# Fitting a minibinder to a cryptophyte GAE domain

The target is a GAE domain-containing protein from Cryptophyceae, and the binder is a 92-residue miniprotein.

Target sequence: MATPQAPVAAPTPVGGGGLGLSAAGNPQMLAYDKNGITARMELVKHPSNKTLTQINASFTSSNAVPVTNFTFQAAVPKHAKLQINPPSSTTIPPSNSGTVTQVFRISNPMHDQKILSMRIKLDFALNGNSVSDVVQLDCFPPGV

Starting binder: QEEEEKEEFIDFTLTADGITFSIFAAVDEDEEEDENDAIVNYTKDGRSYQLQGTITKYRDPDGDIRYIFRPQIENKKYEFEFNEDDKEARIQ

Computed backbone of the complex, before any changes:
């Protein structure tokens, strides 16, 4: 049977540089918006080293019950380096009542040559079901 | 076109020592040897953890593409060598 080389989830219409700036003036992007779960990324460029970007990811859920056993993974091409910190929680509160956060950092020597490509994987339990979902992120702004 | 920029994504699950590992990484699709960072989730005693390590891609003598990942959890060093059909784990 065909592996779920699921068609690279086409970049969602709301991904990437379409989200404007955070209150701190940093670009924001929508990384995931499905299953009642929303993942947002604030992109914080290092003030003096243009190869370094910190990503402040935030996860919320509109579901009426908690999202549990939540984990997030990311993969980038080998020319970039990725470091991920532990998340604030593995349970996303229901009804947009709280936010799970996770910080990760990218060192990209090719930040000025090509758009960063990232694939993410979300694993969680919701309503008694385990869900695993993979998304290709191609909508990073230039410079990341 | 010698410098293809296509990535192959590794999304693989295996169990050793009662610990389930989910390995997620990218390697160069066209290279027979490559290595990159991998983020690995594992569950131990009902708790989820993450670690980073290095995944290595190579072609074995039989012509099959294989991957190696060597995590350390507490004082145990593991070596996983795998593809879709064949999984091995060693504890050092």
């Amino acid at each position: 049977m065909a592996t779920p080389q699921a068609p690279v989830a086409a970049p969602t219409p709301v991904g990437g540089g379409g989200l404007g700036l955070s209150a701190a003036g940093n670009p924001q992007m929508l990384a995931y918006d499905k299953n009642g779960i929303t993942a947002r990324m604030e992109l914080v460029k290092h003030p003096s080293n243009k190869t370094l970007t910190q990503i402040n990811a935030s996860f919320t859920s509109s579901n009426a019950v908690p999202v549990t056993n939540f984990t997030f993974q990311a993969a980038v091409p080998k020319h970039a380096k990725l470091q991920i910190n532990p998340p604030s929680s593995t349970t996303i509160p229901p009804s947009n009542s709280g936010t799970v956060t996770q910080v990760f950092r990218i060192s990209n020597p090719m930040h000025d040559q090509k758009i960063l490509s990232m694939r993410i994987k979300l694993d969680f339990a919701l309503n008694g079901n385990s869900v695993s979902d993979v998304v290709q992120l191609d909508c990073f702004p230039p410079g990341v | 076109q010698e410098e293809e920029e296509k990535e192959e994504f590794i999304d693989f699950t295996l169990t050793a020592d009662g610990i389930t590992f989910s390995i997620f990484a990218a390697v160069d699709e066209d290279e027979e040897e490559d290595e990159n960072d991998a983020i690995v989730n594992y569950t131990k005693d009902g708790r989820s953890y993450q670690l980073q390590g290095t995944i290595t891609k190579y072609r074995d003598p039989d012509g099959d593409i294989r991957y190696i990942f060597r995590p350390q959890i507490e004082n145990k060093k593991y070596e996983f060598e795998f593809n879709e059909d064949d999984k091995e784990a060693r504890i050092q």

The binder lays its first four strands against a site made mostly of target strands. At the centre, binder F24 rests on target Q73, A74, A75, R119, I120 and K121, flanked by binder F9 and I39. Binder N41, Q50 and Q52 supply hydrogen bonds, while D11, D34 and D37 form salt bridges with target K121, K78 and K81, respectively.

All structures and effects on binding here come from computation, not measurement. Each round changes the binder of the best design so far and is compared with that design.

## Round 1: E7K, F9S, Q52G

Binder E7 touches target P77, F9 lies against target A75 and R119, and Q52 hydrogen-bonds to the target backbone at L82 and I84. The changes are predicted to weaken binding greatly, leaving no reliable pose. Losing both an aromatic ring and a hydrogen-bonding side chain may be responsible.

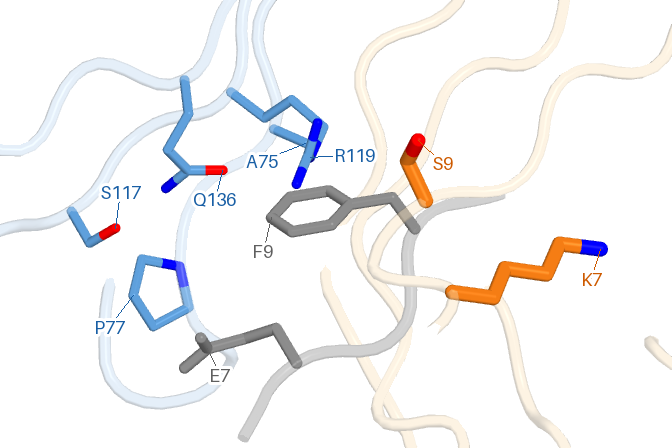
F9S and E7K near target A75, P77 and R119, with old side chains gray, new ones orange and target residues blue. Here and below, any dashes link polar atoms that lie close in one sampled model; the text counts only contacts that most of the models share.

## Round 2: I39V, Y49S, E79T

Binder I39 touches target Q73, A74, L82 and I84; Y49 and E79 have no lasting contacts. This set is expected to reduce affinity. Valine keeps the backbone hydrogen bond to Q73 but packs only against I84, suggesting it is too short to fill the space.

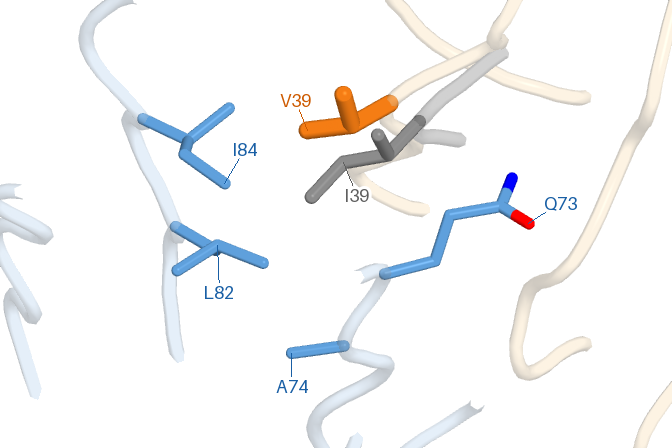
I39V beside target Q73, A74, L82 and I84.

## Round 3: N36S, D37E, V40Y

Binder N36 hydrogen-bonds to the backbone of target V76 and touches K78, D37 pairs with target K81, and V40 grazes target Q73. A large loss of affinity is expected. With no dependable model of the complex, the cause remains unclear.

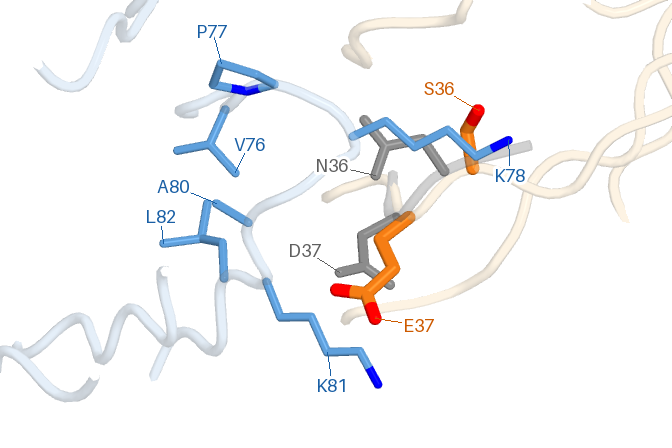
D37E and N36S near target V76, K78 and K81.

## Round 4: E7L, N41Q, Q52E

Binder E7 meets target P77, N41 hydrogen-bonds to target T71 and Q73, and Q52 bonds to the target backbone. The replacements are predicted to weaken binding. L7 and Q41 retain the packing, but N41's hydrogen bonds vanish and E52 loses steady contact. Unlike glutamine, charged glutamate cannot donate a hydrogen bond to a backbone carbonyl, which may explain part of the loss.

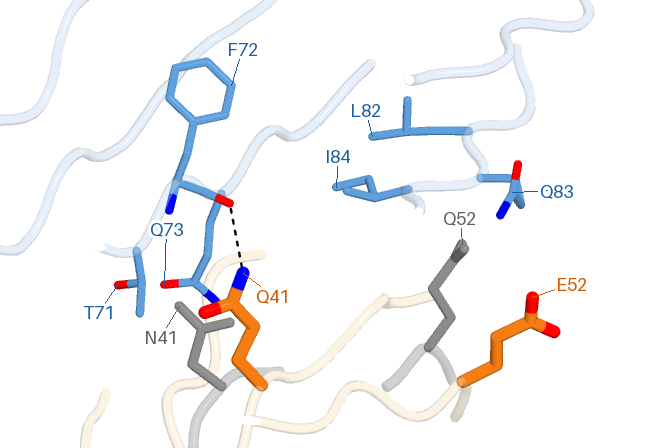
N41Q and Q52E near target T71, Q73, L82 and I84.

## Round 5: Q1N, E4N, Q50Y

Binder Q1 and E4 make no steady contact, while Q50 hydrogen-bonds to target Q102 and the backbone of F72. The changes are predicted to strengthen binding, and all are carried forward.

Y50 preserves both bonds and adds packing against target I84 and P86. Tyrosine probably suits this spot by combining a polar tip with a ring that covers nonpolar surface. Contacts around target K78 also rearrange, so the credit is not certain.

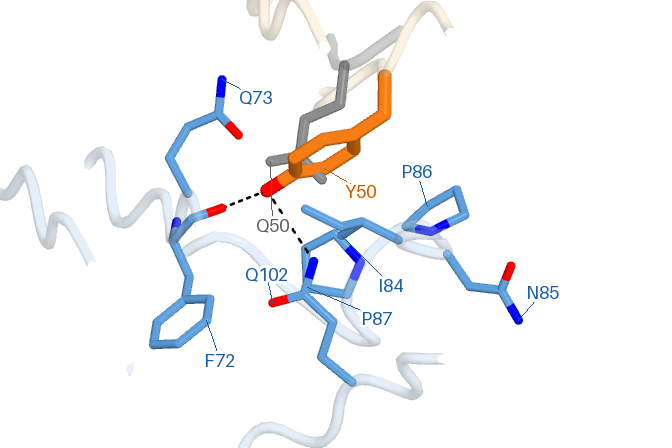
Q50Y among target F72, I84, P86 and Q102.

## Round 6: T13W, S48W, Q52S

Binder T13 skims target K121, S48 rests on target P87, and Q52 now bonds to the backbone of target L82 and touches Q83. Affinity is expected to fall sharply, and no convincing pose emerges. The tryptophans may crowd the interface, while serine may fall short of L82.

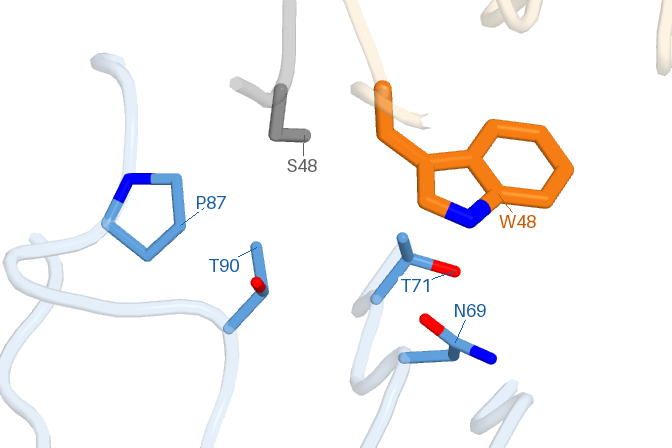
S48W near target T71, P87 and T90.

## Round 7: F9Q, F24W, I39Y

Binder F9 covers target A75 and R119, F24 fills the central patch, and I39 lies against target L82 and I84. Together the changes are predicted to weaken binding severely, with the pose unresolved. Removing one ring while enlarging two closely packed side chains plausibly spoils the fit.

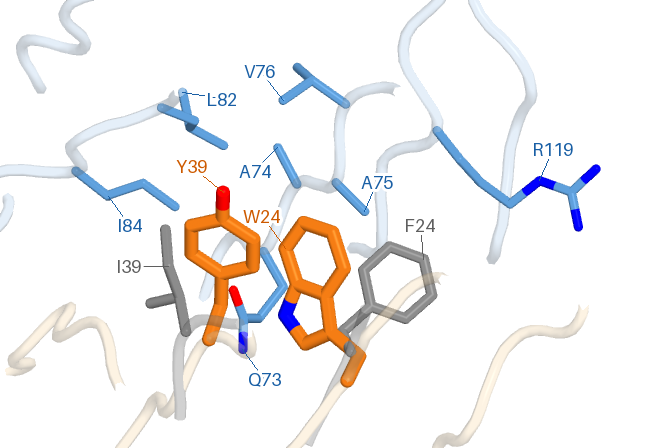
F24W and I39Y, overlaid on the earlier design's pose, near target Q73, A75, L82, I84 and R119.

## Round 8: F9Y, F69L, A89V

Of these binder residues, only F9 steadily touches the target, at A75 and R119. This combination is expected to enhance affinity and becomes the best design so far.

Y9 keeps the same partners, and L69 and V89 stay clear of the target, so the contacts do not explain the gain. Alongside the serine and glutamine variants, the result suggests that position 9 favors a ring, which can lie flat against arginine.

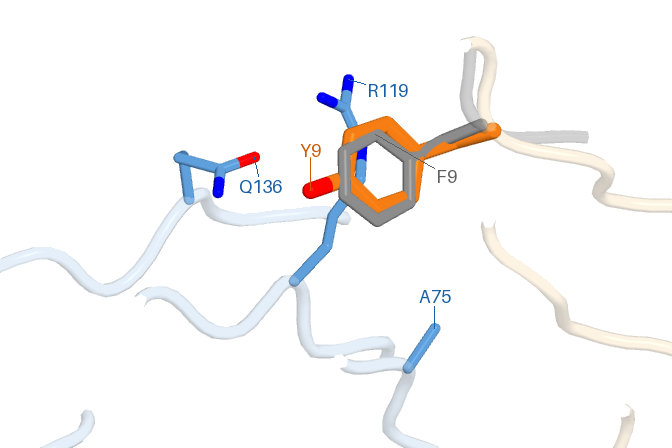
F9Y beside target A75, R119 and Q136.

## Round 9: N41M, S48V

Binder N41 by now only packs against target Q73, and S48 touches target P87. The pair is predicted to strengthen binding, and both changes are kept.

M41 spans target T71 and Q73, and V48 also settles on T71. Binder S22 regains a hydrogen bond to Q73 and Y50 reaches target N85, although I39 loses its backbone bond. Nonpolar side chains seem to cover T71 well, and replacing an asparagine that no longer hydrogen-bonds there probably costs little.

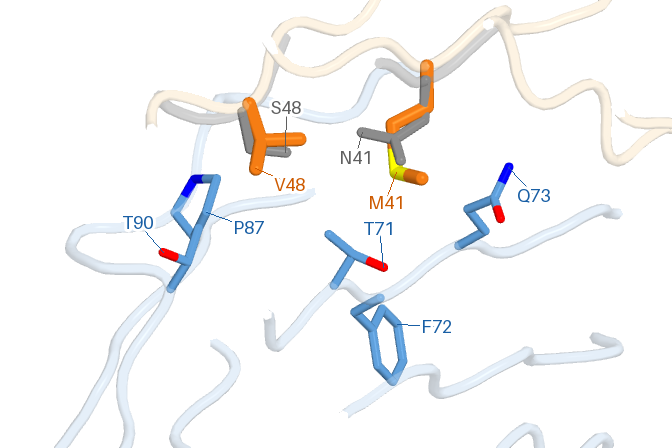
S48V and N41M near target T71, Q73 and P87.

## Round 10: F24R, M41S

Binder F24 occupies the central patch, and M41 covers target T71 and Q73. These changes are expected to reduce affinity drastically, and no trustworthy pose remains. Arginine would bring positive charge close to target R119 and K121, while serine would give up most of methionine's packing surface.

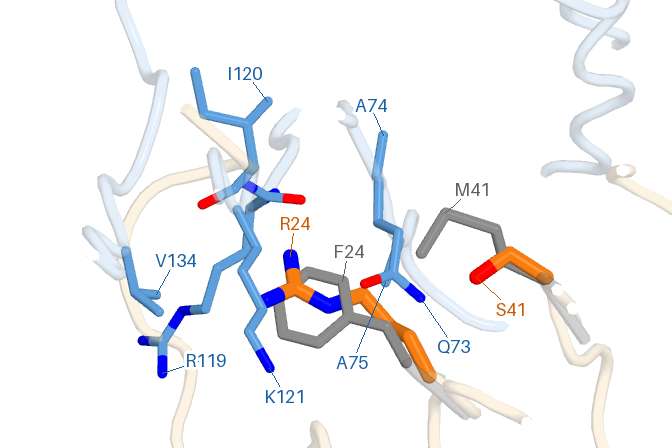
F24R and M41S, overlaid on the earlier design's pose, near target Q73, A75, R119 and K121.

## Round 11: A25T, Y49D

Binder A25 brushes target A75, and Y49 has no steady partner. Predicted binding is essentially unchanged, so the round 9 design stays. T25 and D49 only graze target A75 and P86, respectively, and are probably too peripheral to matter much.

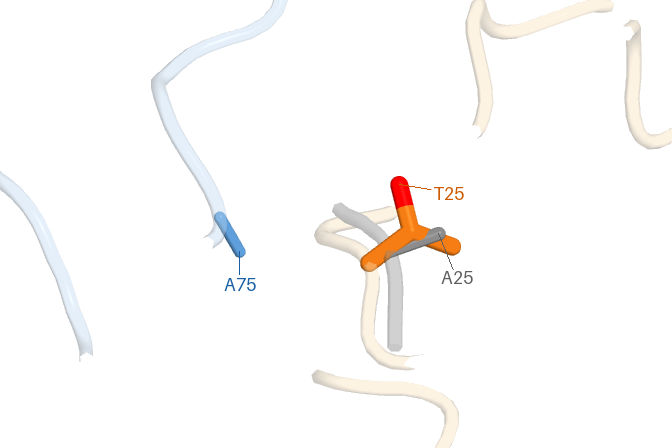
A25T beside target A75.

## Round 12: E2S, I23V, D34E

Binder E2 makes no lasting contact, I23 skims target Q73, and D34 forms a salt bridge with target K78. Expected affinity holds about level, and the changes are not kept. E34 loses the bridge, suggesting that this ion pair to a flexible loop lysine contributes little.

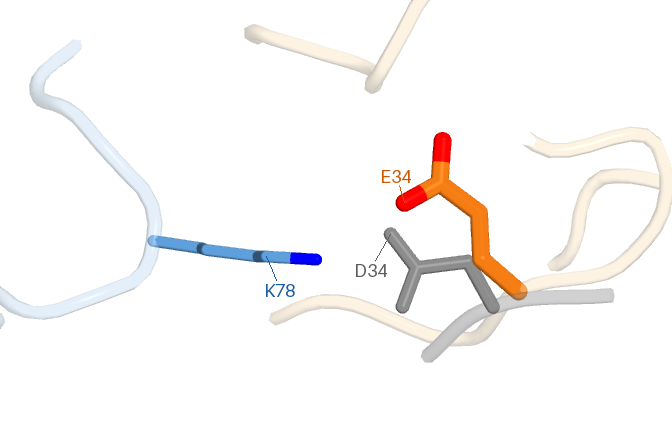
D34E beside target K78.

## Round 13: E7L, D37S, I68R

Binder E7 touches target P77, D37 pairs with target K81, and I68 has no steady contact. The set is predicted to leave binding much as it was and is not adopted. L7 still meets P77, but S37 gives up the salt bridge. New bridges from binder D28 and E31 to target K78 may compensate.

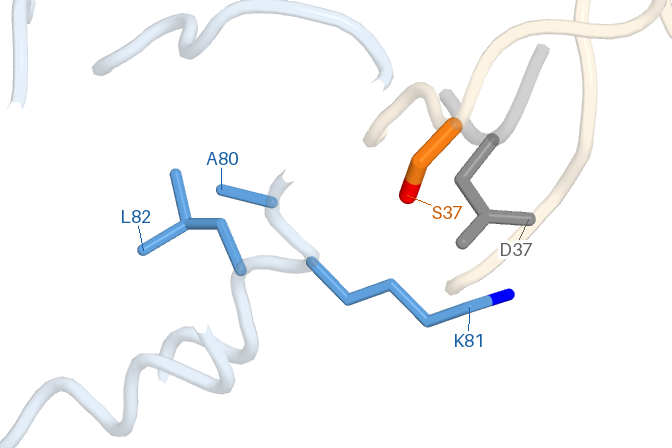
D37S near target A80, K81 and L82.

## Round 14: E7L, N36D, M41P

Binder E7 rests on target P77, N36 on K78, and M41 on T71 and Q73. These changes are expected to reduce affinity.

The pose shifts: L7 extends to target S117, M118 and R119, and D36 pairs with K78. However, P41 loses T71, and binder Y9, D37 and I39 lose target A75, K81 and L82, respectively. Proline, which lacks a backbone NH, may distort its strand.

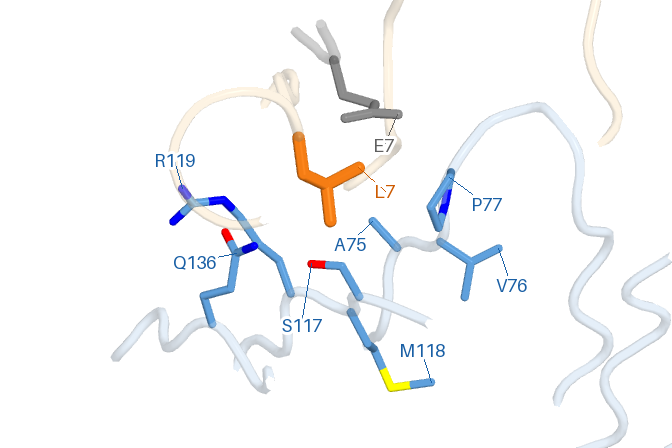
E7L near target P77, S117, M118 and R119.

## Round 15: E5Q, V48W, Y50P

Binder E5 now has no steady partner, V48 covers target T71, and Y50 packs along target I84 to P86 while hydrogen-bonding to F72 and Q102. The result is predicted to weaken binding markedly.

W48 hardly reaches T71, P50 retains only P86, and binder Q52 loses its bond to target L82. Removing tyrosine's ring and hydroxyl probably loosens this whole strand's hold.

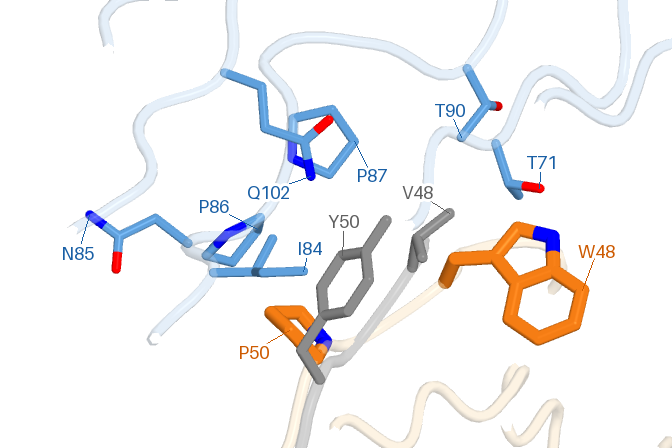
Y50P and V48W near target T71, I84, P86 and Q102.

## Round 16: D11Y, A25W, N36E

Binder D11 forms a salt bridge with target K121, A25 brushes target A75, and N36 touches target K78. Lower affinity is expected. Y11 packs against K121 without pairing with its charge, W25 and E36 make only glancing contact, and binder S22 loses its backbone bond to target Q73. The lost polar interactions are a plausible cause.

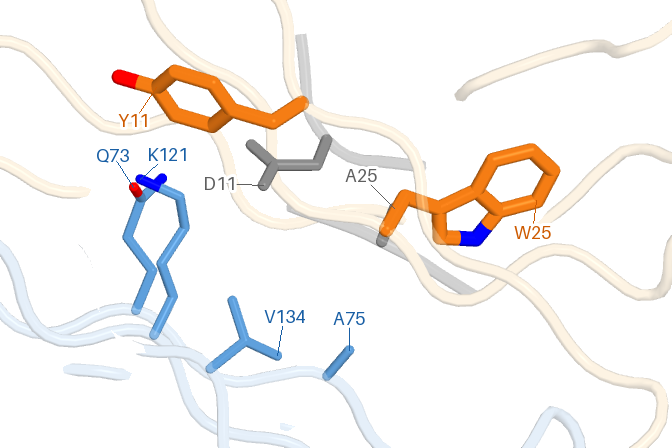
D11Y and A25W near target Q73, A75 and K121.

## What the target asks of a binder

The best design overall comes from round 9. It carries Q1N, E4N, F9Y, N41M, S48V, Q50Y, F69L and A89V, has a confidently modelled interface, and is predicted to bind far more strongly than the start.

Final binder: NEENEKEEYIDFTLTADGITFSIFAAVDEDEEEDENDAIVMYTKDGRVYYLQGTITKYRDPDGDIRYILRPQIENKKYEFEFNEDDKEVRIQ

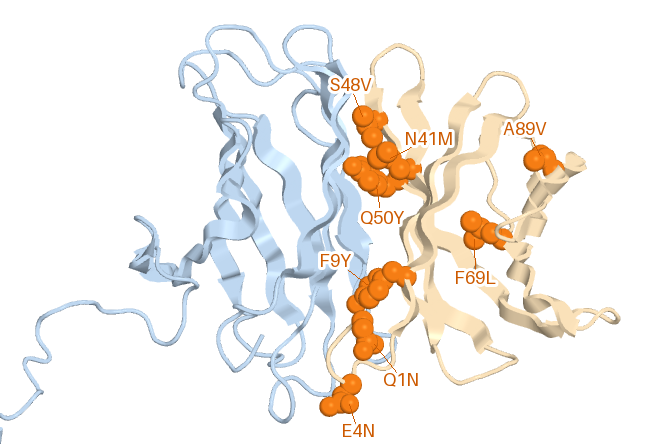
The final complex, with the target pale blue, the binder pale orange and side chains that differ from the start as orange spheres.

Because changes came in groups, individual preferences are inferences. The predictions favor a nonpolar centre: binder F24 over target Q73 to A75 and R119 to K121, a ring at position 9 against A75 and R119, and isoleucine at 39 against L82 and I84. They also favor binder M41 and V48 covering target T71, and tyrosine at 50 for both packing and hydrogen bonding.

Among polar contacts, they favor binder S22 bonding to target Q73, glutamine at 52 for the L82 backbone, and aspartate at 11 opposite K121. The individual salt bridges to target K78 and K81 appear more dispensable.

The predictions argue against small or polar replacements for the central packing residues, tryptophan or arginine at binder position 24, tryptophan at 48, and proline at 41 or 50.